# Side-chain requirements for a nanobody against an MPN domain-containing protein

The surface covered by the starting nanobody (VHH) comprised one helical face of an MPN domain-containing protein and the neighbouring loops, a mixture of hydrophobic and acidic residues. All structures and changes in binding described here were computed, and none was measured.

Target sequence: MIVLDNDVQKIIVQHAVDTYPDECCGFLYGNEDSNGRRIISLARVVKNAKDGDKGRRFEISPQDYIAAEKYAEEQQLELLGVYHSHPDHPAIPSEHDRAAAQPFFSYLIISVNNKEPGAIRSWRLNDDGQFDEENNHLITM

Starting nanobody: QVQLQESGGGLVQPGGSLRLSCAASGSIFREYPLGWYRQPPGKQREWVATIMLSGRTYYADSVKGRFAISRDNAKNTVYLQMNDLKPEDTAVYYCNAAFLTDGSWGQGTQVTVSS

Predicted starting complex, target first:
């Protein structure tokens, strides 16, 4: 289960809408409690490093992942996941998303349909390397 | 050229234990989280465990409670302690850096769990 603070949700929604029709991406920071619930208290925008078709793909460089881990340590938080947007597509991970995913991250996807924010859904890889949807508690803005 | 090297594999009986080692170059060890992966016979490579630079650890569900990943900063080495080994743990085990999308794989180290 994943829970977003209201400020985090606002940042993600605004970033996705502002980046439309390209995919946006960023990092999710917070803590995991003793019941395995992830509380996301901070989101940080990162440049979509995809060369070429950013409307259908995003990429985060290895250097940006390492900088994000260092930032989490400085903030006394955990780097718990990544968000990205799907312009004009459902909030369902693609095969490219699955192939690039880290098994210990939550993957939050926001759809943006014709410049309007849509569904926000969260996903994690299972032991078979396939995405399972993660329960989330989001407030529609 | 060789930045990560696995060792410590072998033949072990079910219920036994084995410790794998991943010797890393100083730059890789200091700059990247390191993890263990395995490729069972006839299957795709799968993730086993990761240790972050902070020391935080993550495990695949299939190995939680049985495997422990750790690091030794003085030796630039990451370990995988494998306890209560089962036949389904039979695989070639690989060490690699997290977050490197083009990461090269070493030769790995064979672990065989059989009577």
């Amino acid at each position: 289960m994943i829970v977003l603070d209201n400020d985090v949700q606002k940042i993600i929604v605004q970033h996705a809408v502002d980046t439309y029709p390209d995919e946006c991406c960023g990092f999710l920071y917070g803590n995991e409690d003793s019941n395995g619930r992830r509380i996301i208290s901070l989101a940080r925008v990162v440049k979509n490093a995809k060369d070429g078709d950013k409307g259908r793909r995003f990429e985060i460089s290895p250097q940006d992942y390492i900088a994000a881990e260092k930032y989490a340590e400085e903030q006394q938080l955990e780097l718990l996941g990544v968000y990205h947007s799907h312009p004009d597509h459902p909030a369902i991970p693609s095969e490219h998303d699955r192939a690039a995913a880290q098994p210990f991250f939550s993957y939050l996807i926001i759809s943006v349909n014709n410049k309007e924010p849509g569904a926000i859904r969260s996903w994690r890889l299972n032991d078979d390397g396939q995405f399972d949807e993660e329960n989330n508690h989001l407030i529609t803005m | 050229q060789v930045q990560l090297q696995e060792s410590g594999g072998g033949l072990v009986q079910p219920g036994g234990s084995l410790r794998l080692s991943c010797a890393a170059s100083g730059s890789i060890f200091r700059e990247y989280p390191l993890g263990w992966y395995r490729q069972p016979p006839g299957k795709q490579r799968e993730w086993v465990a990761t240790i972050m630079l902070s020391g935080r650890t993550y495990y695949a569900d299939s190995v939680k409670g049985r495997f422990a990943i750790s690091r030794d900063n003085a030796k630039n080495t990451v370990y995988l302690q494998m306890n209560d080994l089962k036949p389904e743990d039979t695989a070639v085990y690989y060490c690699n850096a997290a977050f490197l999308t083009d990461g090269s794989w070493g030769q790995g180290t064979q672990v065989t769990v059989s009577s």

Numbering is sequential along each chain and follows no antibody scheme. The target helix presented Pro62, Tyr65, Ile66 and Glu69, while loops supplied Glu78, Gln102 to Phe105, and Asp127. The binder met this surface with all three CDRs and several framework residues. Every mutation below is in the binder, and each variant was compared with the parent sequence, meaning the best design up to that point.

## 1. Y32I and S54D

Together, Y32I in CDR1 and S54D in CDR2 were predicted to impair binding severely. No reliable complex emerged. Binder Tyr32 had rested on target Ile66, and Ser54 had grazed target Glu69 and Glu73. An aspartate beside those carboxylates may have been repelled, although the loss of the aromatic ring could also have contributed.

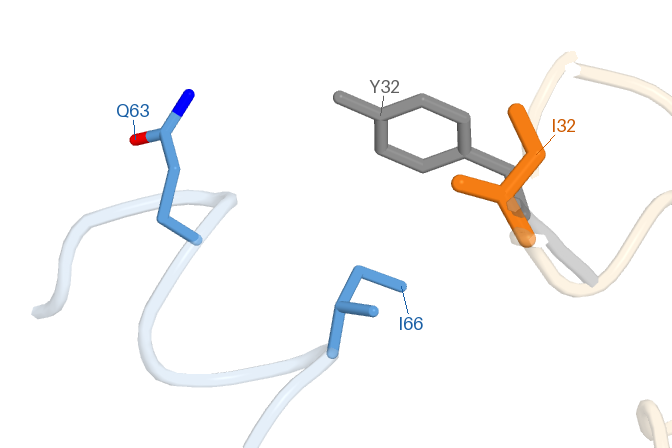
Y32I laid onto the parent's pose near target Gln63 and Ile66, with the old side chain gray, the new one orange and target residues blue. The close-ups each come from a single predicted structure, whose polar contacts are dashed; a bond that most other predictions lack is treated as absent in the text.

## 2. R56Y

The CDR2 mutation R56Y ranked lower than the parent sequence. Binder Arg56 had formed a salt bridge with target Glu78. Tyrosine still packed there but offered a neutral hydrogen bond instead. New hydrogen bonds from binder Leu53 and Ser54 to target Glu69 apparently did not make up for the missing charge.

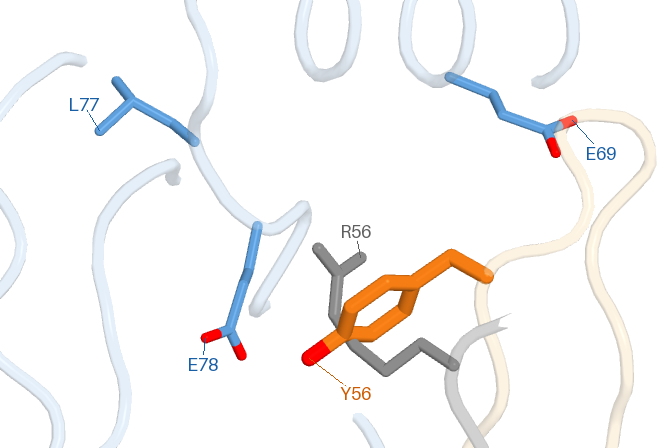
R56Y with target Glu69, Leu77 and Glu78.

## 3. M52F and S54Y

With M52F and S54Y in CDR2, computed binding went up. Phe52 retained methionine's contacts with target Glu69 and Phe104, while Tyr54, unlike the small serine, packed against target Ile66, Glu69 and Lys70 and hydrogen-bonded to Glu69 through its backbone.

The pose shifted: binder Tyr32 moved from target Ile66 to Pro62, binder Leu53 settled against Ile66, and binder Arg56 lost its salt bridge. Broader aromatic packing may have outweighed that loss, though neither mutation could be credited alone. This variant became the parent sequence.

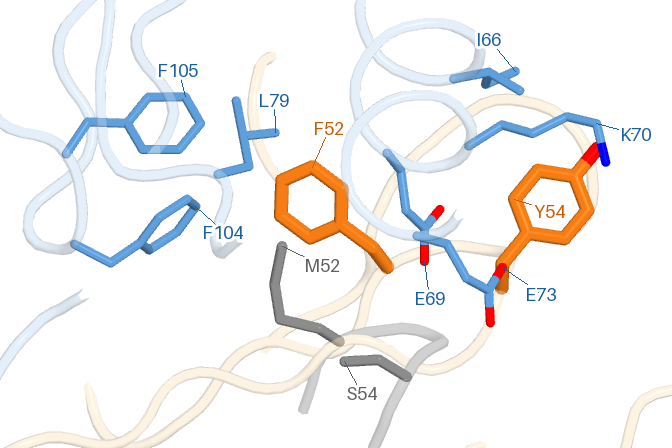
M52F and S54Y with target Ile66, Glu69, Lys70 and Phe104.

## 4. F52Y

F52Y was expected to hurt binding badly, and the variant could not be placed on the target with confidence. Binder Phe52 had lain against target Glu69 and Phe104. Because tyrosine differs only by a hydroxyl, the site probably lacked either room or a suitable partner for a polar group at the ring's tip.

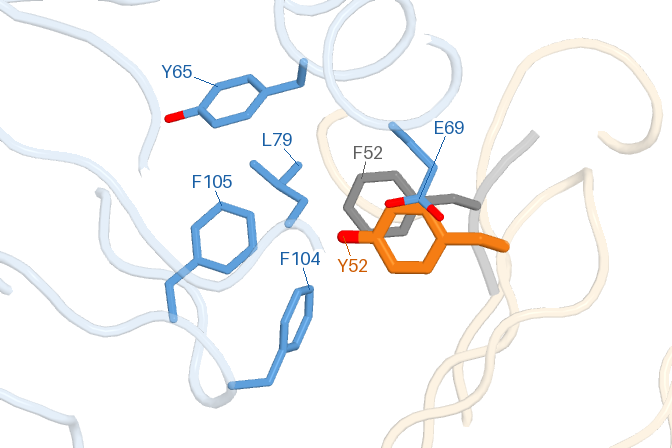
F52Y with target Tyr65, Glu69, Leu79, Phe104 and Phe105.

## 5. R30F

Predicted binding was essentially unchanged by R30F in CDR1. Arginine and phenylalanine both merely brushed target Ile66, suggesting that this position was too peripheral for its chemistry to matter much. The mutation was not kept.

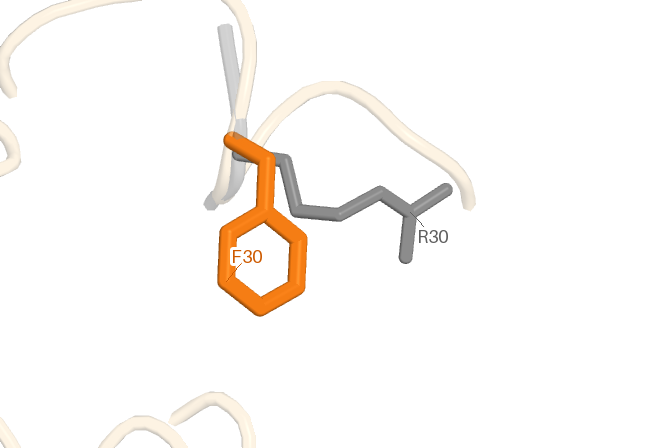
R30F, with no target residue near enough to be drawn.

## 6. F52V, Y54I and G55V

The CDR2 combination F52V, Y54I and G55V ranked far lower. Val52 reached target Glu69 but no longer Phe104. Ile54 gave up the tyrosine's packing on the helix, and Val55 lacked the glycine's backbone hydrogen bond to Glu69. In the shifted pose, binder Arg56 and Tyr58 made new polar contacts with Glu69. Three β-branched residues may have distorted the loop as well as reduced its packing.

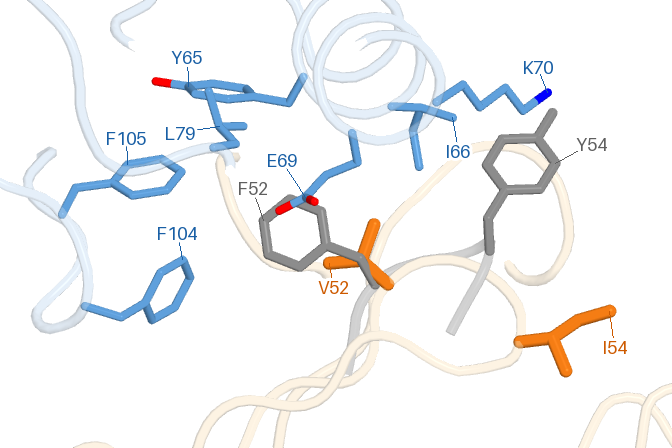
F52V and Y54I with target Ile66, Glu69, Lys70 and Phe104.

## 7. Y32E and L53K

Computed binding went down with Y32E in CDR1 and L53K in CDR2. Glu32 of the binder scarcely reached target Pro62, against which the tyrosine had packed. Lys53 preserved leucine's packing on target Ile66 and its backbone hydrogen bond to Glu69, and the backbone of binder Ala98 gained a hydrogen bond to target Gln102. Lost ring packing, or a charge placed by a nonpolar patch, could explain the decline.

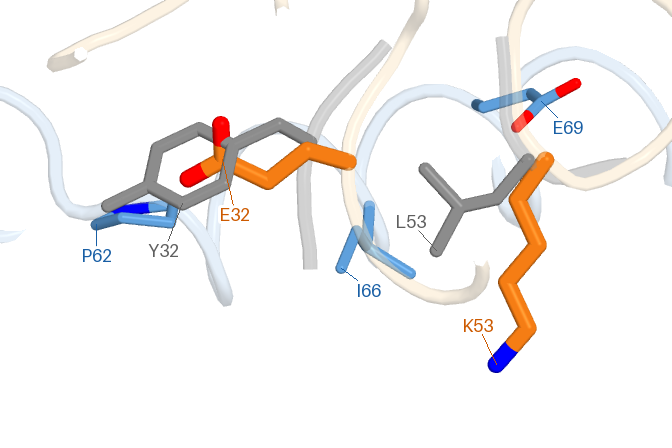
Y32E and L53K with target Pro62, Ile66 and Glu69.

## 8. F52M and F99L

Pairing F52M with F99L in CDR3 greatly reduced predicted binding. Met52 kept target Glu69 but lost Phe104. Leu99 kept target Tyr65 and Gln102 but lost Phe104 and Phe105, and binder Gly55 and Arg56 also gave up contacts with Glu69. The likely cost was the withdrawal of both binder rings from the target's aromatic loop.

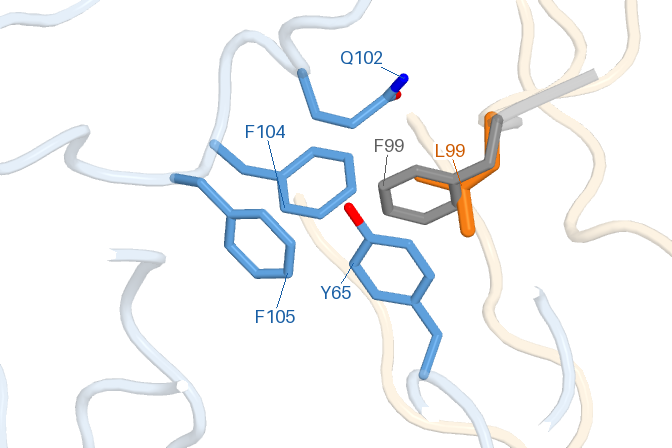
F99L with target Tyr65, Gln102, Phe104 and Phe105.

## 9. Y58K

Y58K, in CDR2, was predicted to improve binding. Tyr58 had packed on target Phe104 and hydrogen-bonded to the backbone of target Leu79. Lysine preserved the packing and formed salt bridges with target Glu32 and Glu78, which presumably outweighed the nearby positive charge of target Arg38.

Elsewhere, binder Tyr32 returned to target Ile66, binder Arg56 returned to Glu78, and binder Tyr54 moved along the helix to Glu73. Lys58 was carried forward.

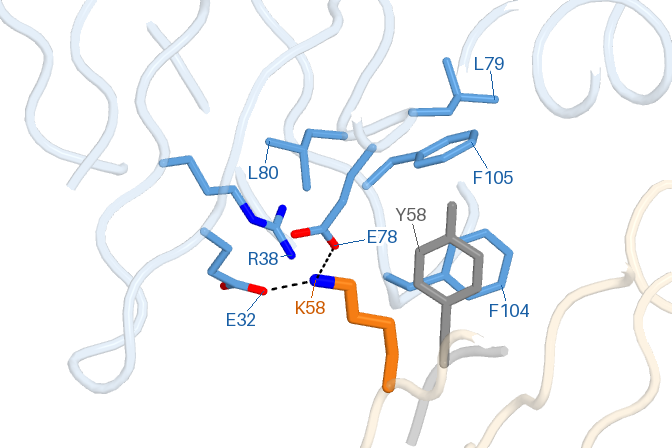
Y58K with target Glu32, Arg38, Glu78, Leu79 and Phe104.

## 10. F52M, L53S and F99G

F52M, L53S and F99G together sharply reduced predicted binding, leaving no dependable pose. Binder Leu53 had been only marginally engaged, but Phe52 had packed on target Glu69 and Phe104, and Phe99 had spanned target Tyr65, Ile66, Gln102, Phe104 and Phe105. Glycine could fill none of that space, a plausible cause that this combination did not isolate.

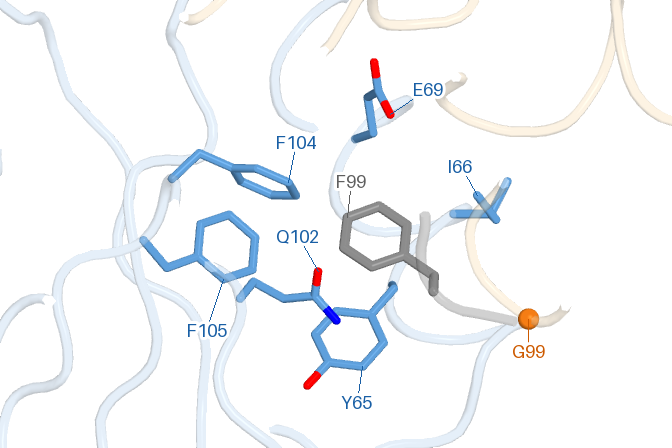
F99G laid onto the parent's pose, with target Tyr65, Ile66, Gln102, Phe104 and Phe105.

## 11. F52Y, L53I and A98G

The variant carrying F52Y, L53I and the CDR3 mutation A98G ranked far below the parent sequence. Its placement was too uncertain to assign contacts. A98G removed a methyl group that had touched target Phe104, while L53I altered a residue at the margin of the helix contact. F52Y had been very damaging alone and may have been sufficient here.

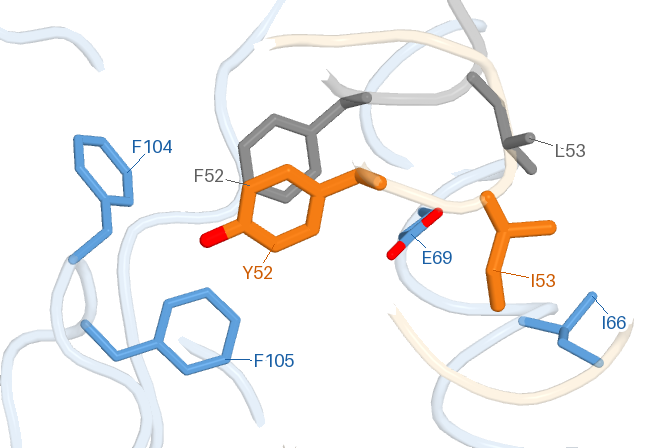
F52Y and L53I with target Ile66, Glu69, Phe104 and Phe105.

## 12. Y32F and L100S

Y32F with L100S in CDR3 left computed binding about level. Phe32 packed on target Ile66 as tyrosine had, suggesting that the hydroxyl was dispensable. Neither leucine nor serine at position 100 made a stable contact in this background. Binder Phe99 lost its contact with Ile66 at no evident cost, and the parent sequence was retained.

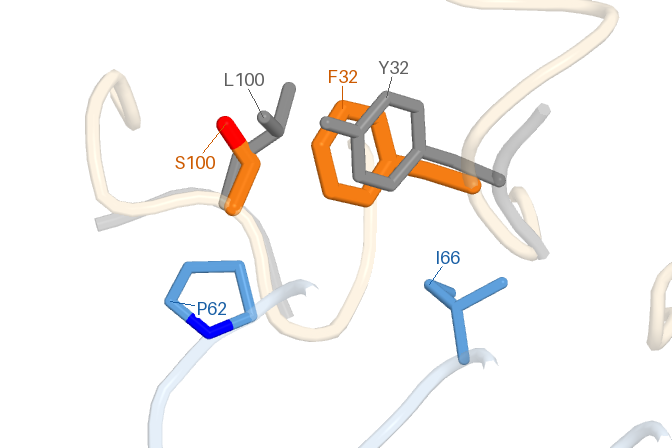
Y32F and L100S with target Pro62 and Ile66.

## 13. E31S, F52L and Y54N

A large drop in computed binding followed E31S in CDR1 combined with F52L and Y54N. Position 31 remained peripheral. Leu52 lost target Phe104 and only skimmed Glu69, while Asn54 packed and hydrogen-bonded with target Glu73 but lacked tyrosine's reach across Glu69 and Lys70.

Binder Ala98 also left Phe104, and framework Glu46 approached the like-charged target Asp128. Gains by binder Phe99 and Leu100 on the helix evidently did not offset the thinner CDR2 packing.

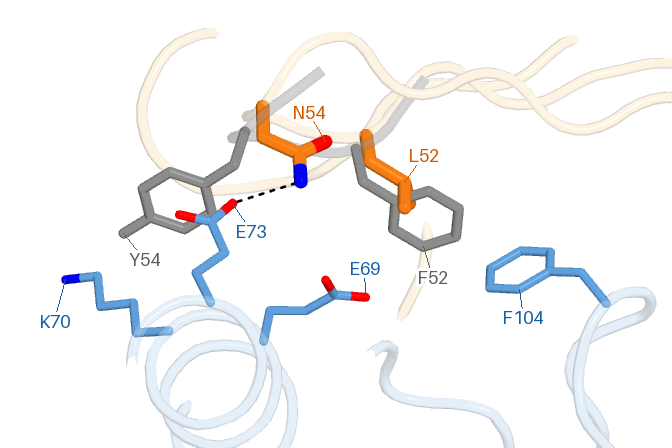
F52L and Y54N with target Glu69, Lys70, Glu73 and Phe104.

## 14. R56W

R56W was expected to hurt binding substantially. Tryptophan abandoned the salt bridge with target Glu78, packing instead on target Glu69, Leu79 and Phe105 and making a backbone hydrogen bond to Glu69. Binder Tyr54 lost target Lys70 and Glu73, and binder Tyr32 slid from Ile66 to Pro62. As with tyrosine at position 56, aromatic contacts seemed a poor exchange for a cation.

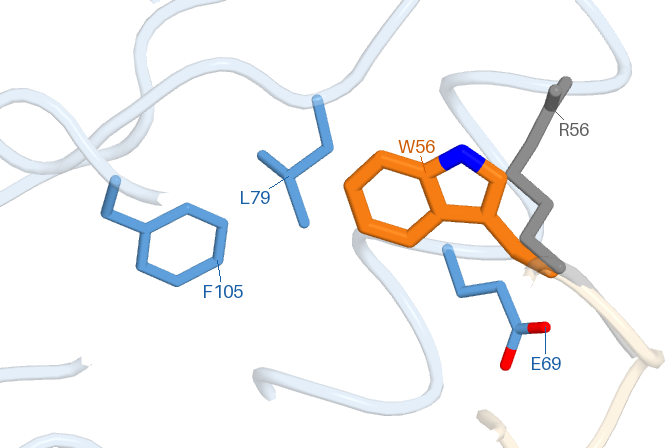
R56W, with the old binder laid onto the new pose, beside target Glu69, Leu79 and Phe105.

## 15. L53V, Y54R and F99Y

Predicted binding was improved by L53V, Y54R and F99Y together. Val53 made no lasting contact where leucine had made little. Arg54 exchanged tyrosine's wider packing for a salt bridge with target Glu73. Tyr99 kept target Tyr65, Gln102, Phe104 and Phe105, lacked the contact with Ile66, and added packing and a hydrogen bond with Glu69.

Binder Ser62 also gained a backbone hydrogen bond to target Asp127, and binder Leu100 packed on Pro62. Better pairing with the helix glutamates was a reasonable explanation, though individual contributions were unresolved. All three mutations entered the parent sequence.

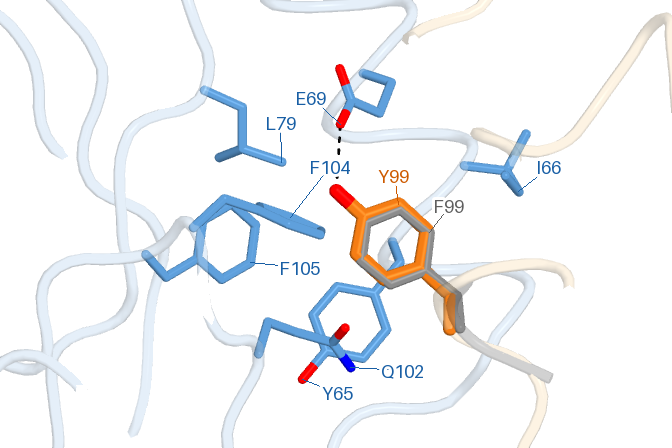
F99Y with target Tyr65, Glu69, Gln102, Phe104 and Phe105.

## 16. F52M, R54S and Y99L

F52M, R54S and Y99L were jointly predicted to impair binding strongly. Met52 preserved the contacts with target Glu69 and Phe104, but Ser54 lost the salt bridge with Glu73. Leu99 held only target Tyr65 and Gln102, surrendering both phenylalanines and the hydrogen bond to Glu69, and binder Leu100 left Pro62. The contacts therefore pointed more to positions 54 and 99 than to 52.

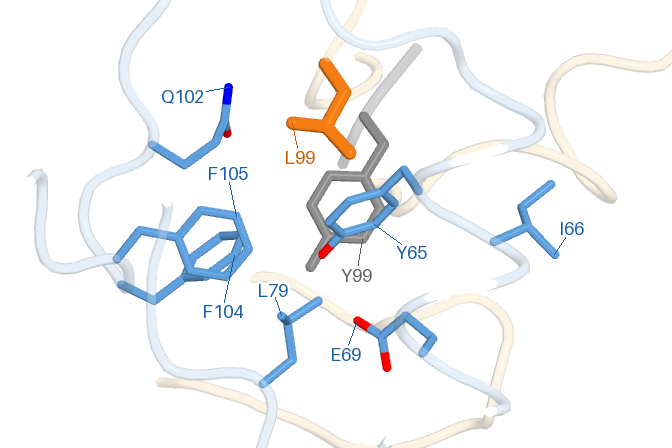
Y99L with target Tyr65, Glu69, Gln102, Phe104 and Phe105.

## 17. Y99Q

On its own, Y99Q ranked much lower. The binder adopted a different pose, in which Gln99 retained only target Gln102 among the tyrosine's partners. Glutamine can form hydrogen bonds but has no ring, so the result suggested that aromatic packing between the target's helix and loop helped to fix the binder's orientation.

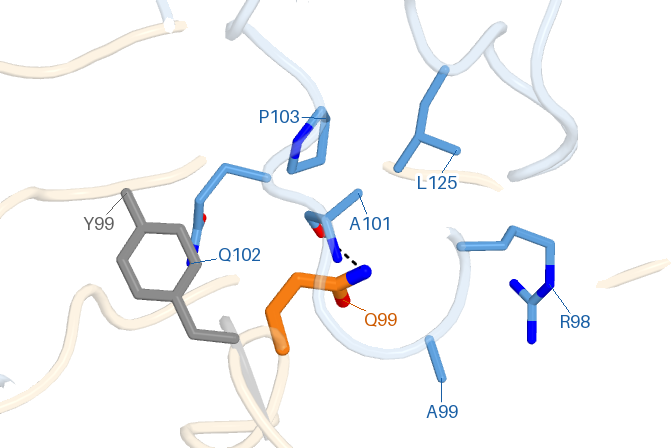
Y99Q, with the old binder laid onto the new pose, near target Arg98, Ala101, Gln102 and Pro103.

## 18. R56N and K58Y

Computed binding fell steeply with R56N and K58Y, and no credible complex was obtained. Binder Arg56 had paired with target Glu78, and Lys58 with target Glu32 and Glu78. Neutralizing both probably left this acidic patch without a countercharge, consistent with the single mutations at each position.

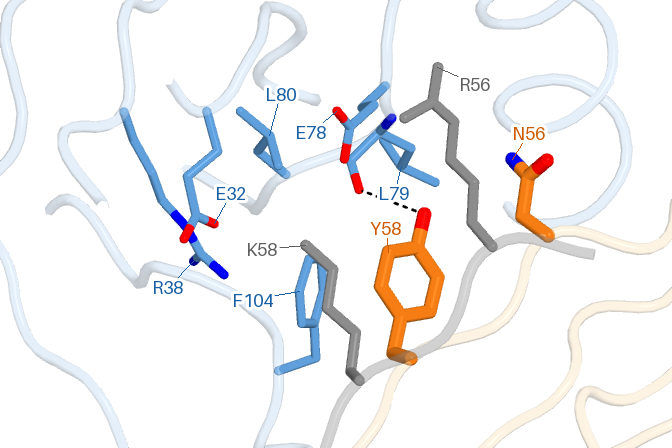
R56N and K58Y with target Glu32, Arg38, Glu78 and Phe104.

## Final design

Variant 15 was the best overall and ranked far higher than the starting nanobody, with a confidently predicted interface. It differed from the start by M52F, L53V, S54R, Y58K and F99Y.

Final nanobody: QVQLQESGGGLVQPGGSLRLSCAASGSIFREYPLGWYRQPPGKQREWVATIFVRGRTKYADSVKGRFAISRDNAKNTVYLQMNDLKPEDTAVYYCNAAYLTDGSWGQGTQVTVSS

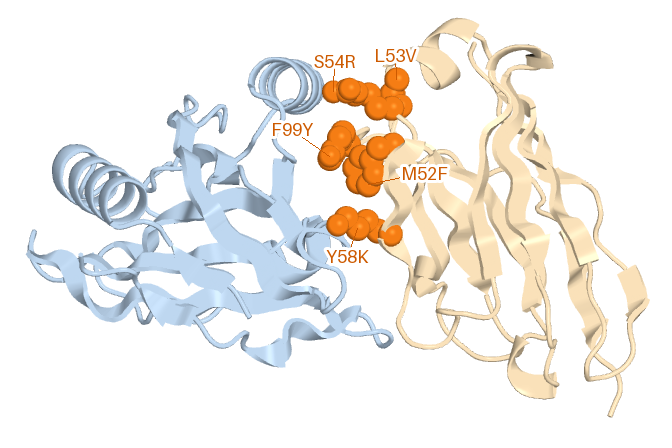
The final complex, with the target pale blue, the binder pale orange and the side chains that differ from the start as orange spheres.

## What the predictions favored

The predictions favored an aromatic centre bordered by positive charge. At binder position 99, phenylalanine or tyrosine bridged target Tyr65 and the Gln102–Phe105 loop, with tyrosine also hydrogen-bonding to Glu69. At position 52, phenylalanine suited target Glu69 and Phe104, and methionine could make the same contacts. Binder Trp47, Thr50 and Ala98 completed the packing around Phe104, although their individual importance was untested.

At the border, the preferred residues were Lys58 facing target Glu32 and Glu78, and Arg56 facing Glu78. Arg54 facing Glu73 fitted the same pattern, but arrived only in combination. Position 32 accepted either phenylalanine or tyrosine against target Ile66, while positions 30 and 100 appeared tolerant in the backgrounds examined.

The clearest changes to avoid were a hydroxyl on the ring at 52, glutamine at 99 and aromatic replacements for Arg56. Combined mutations also argued against valine or leucine at 52, leucine or glycine at 99, and acidic residues at 32 or 54.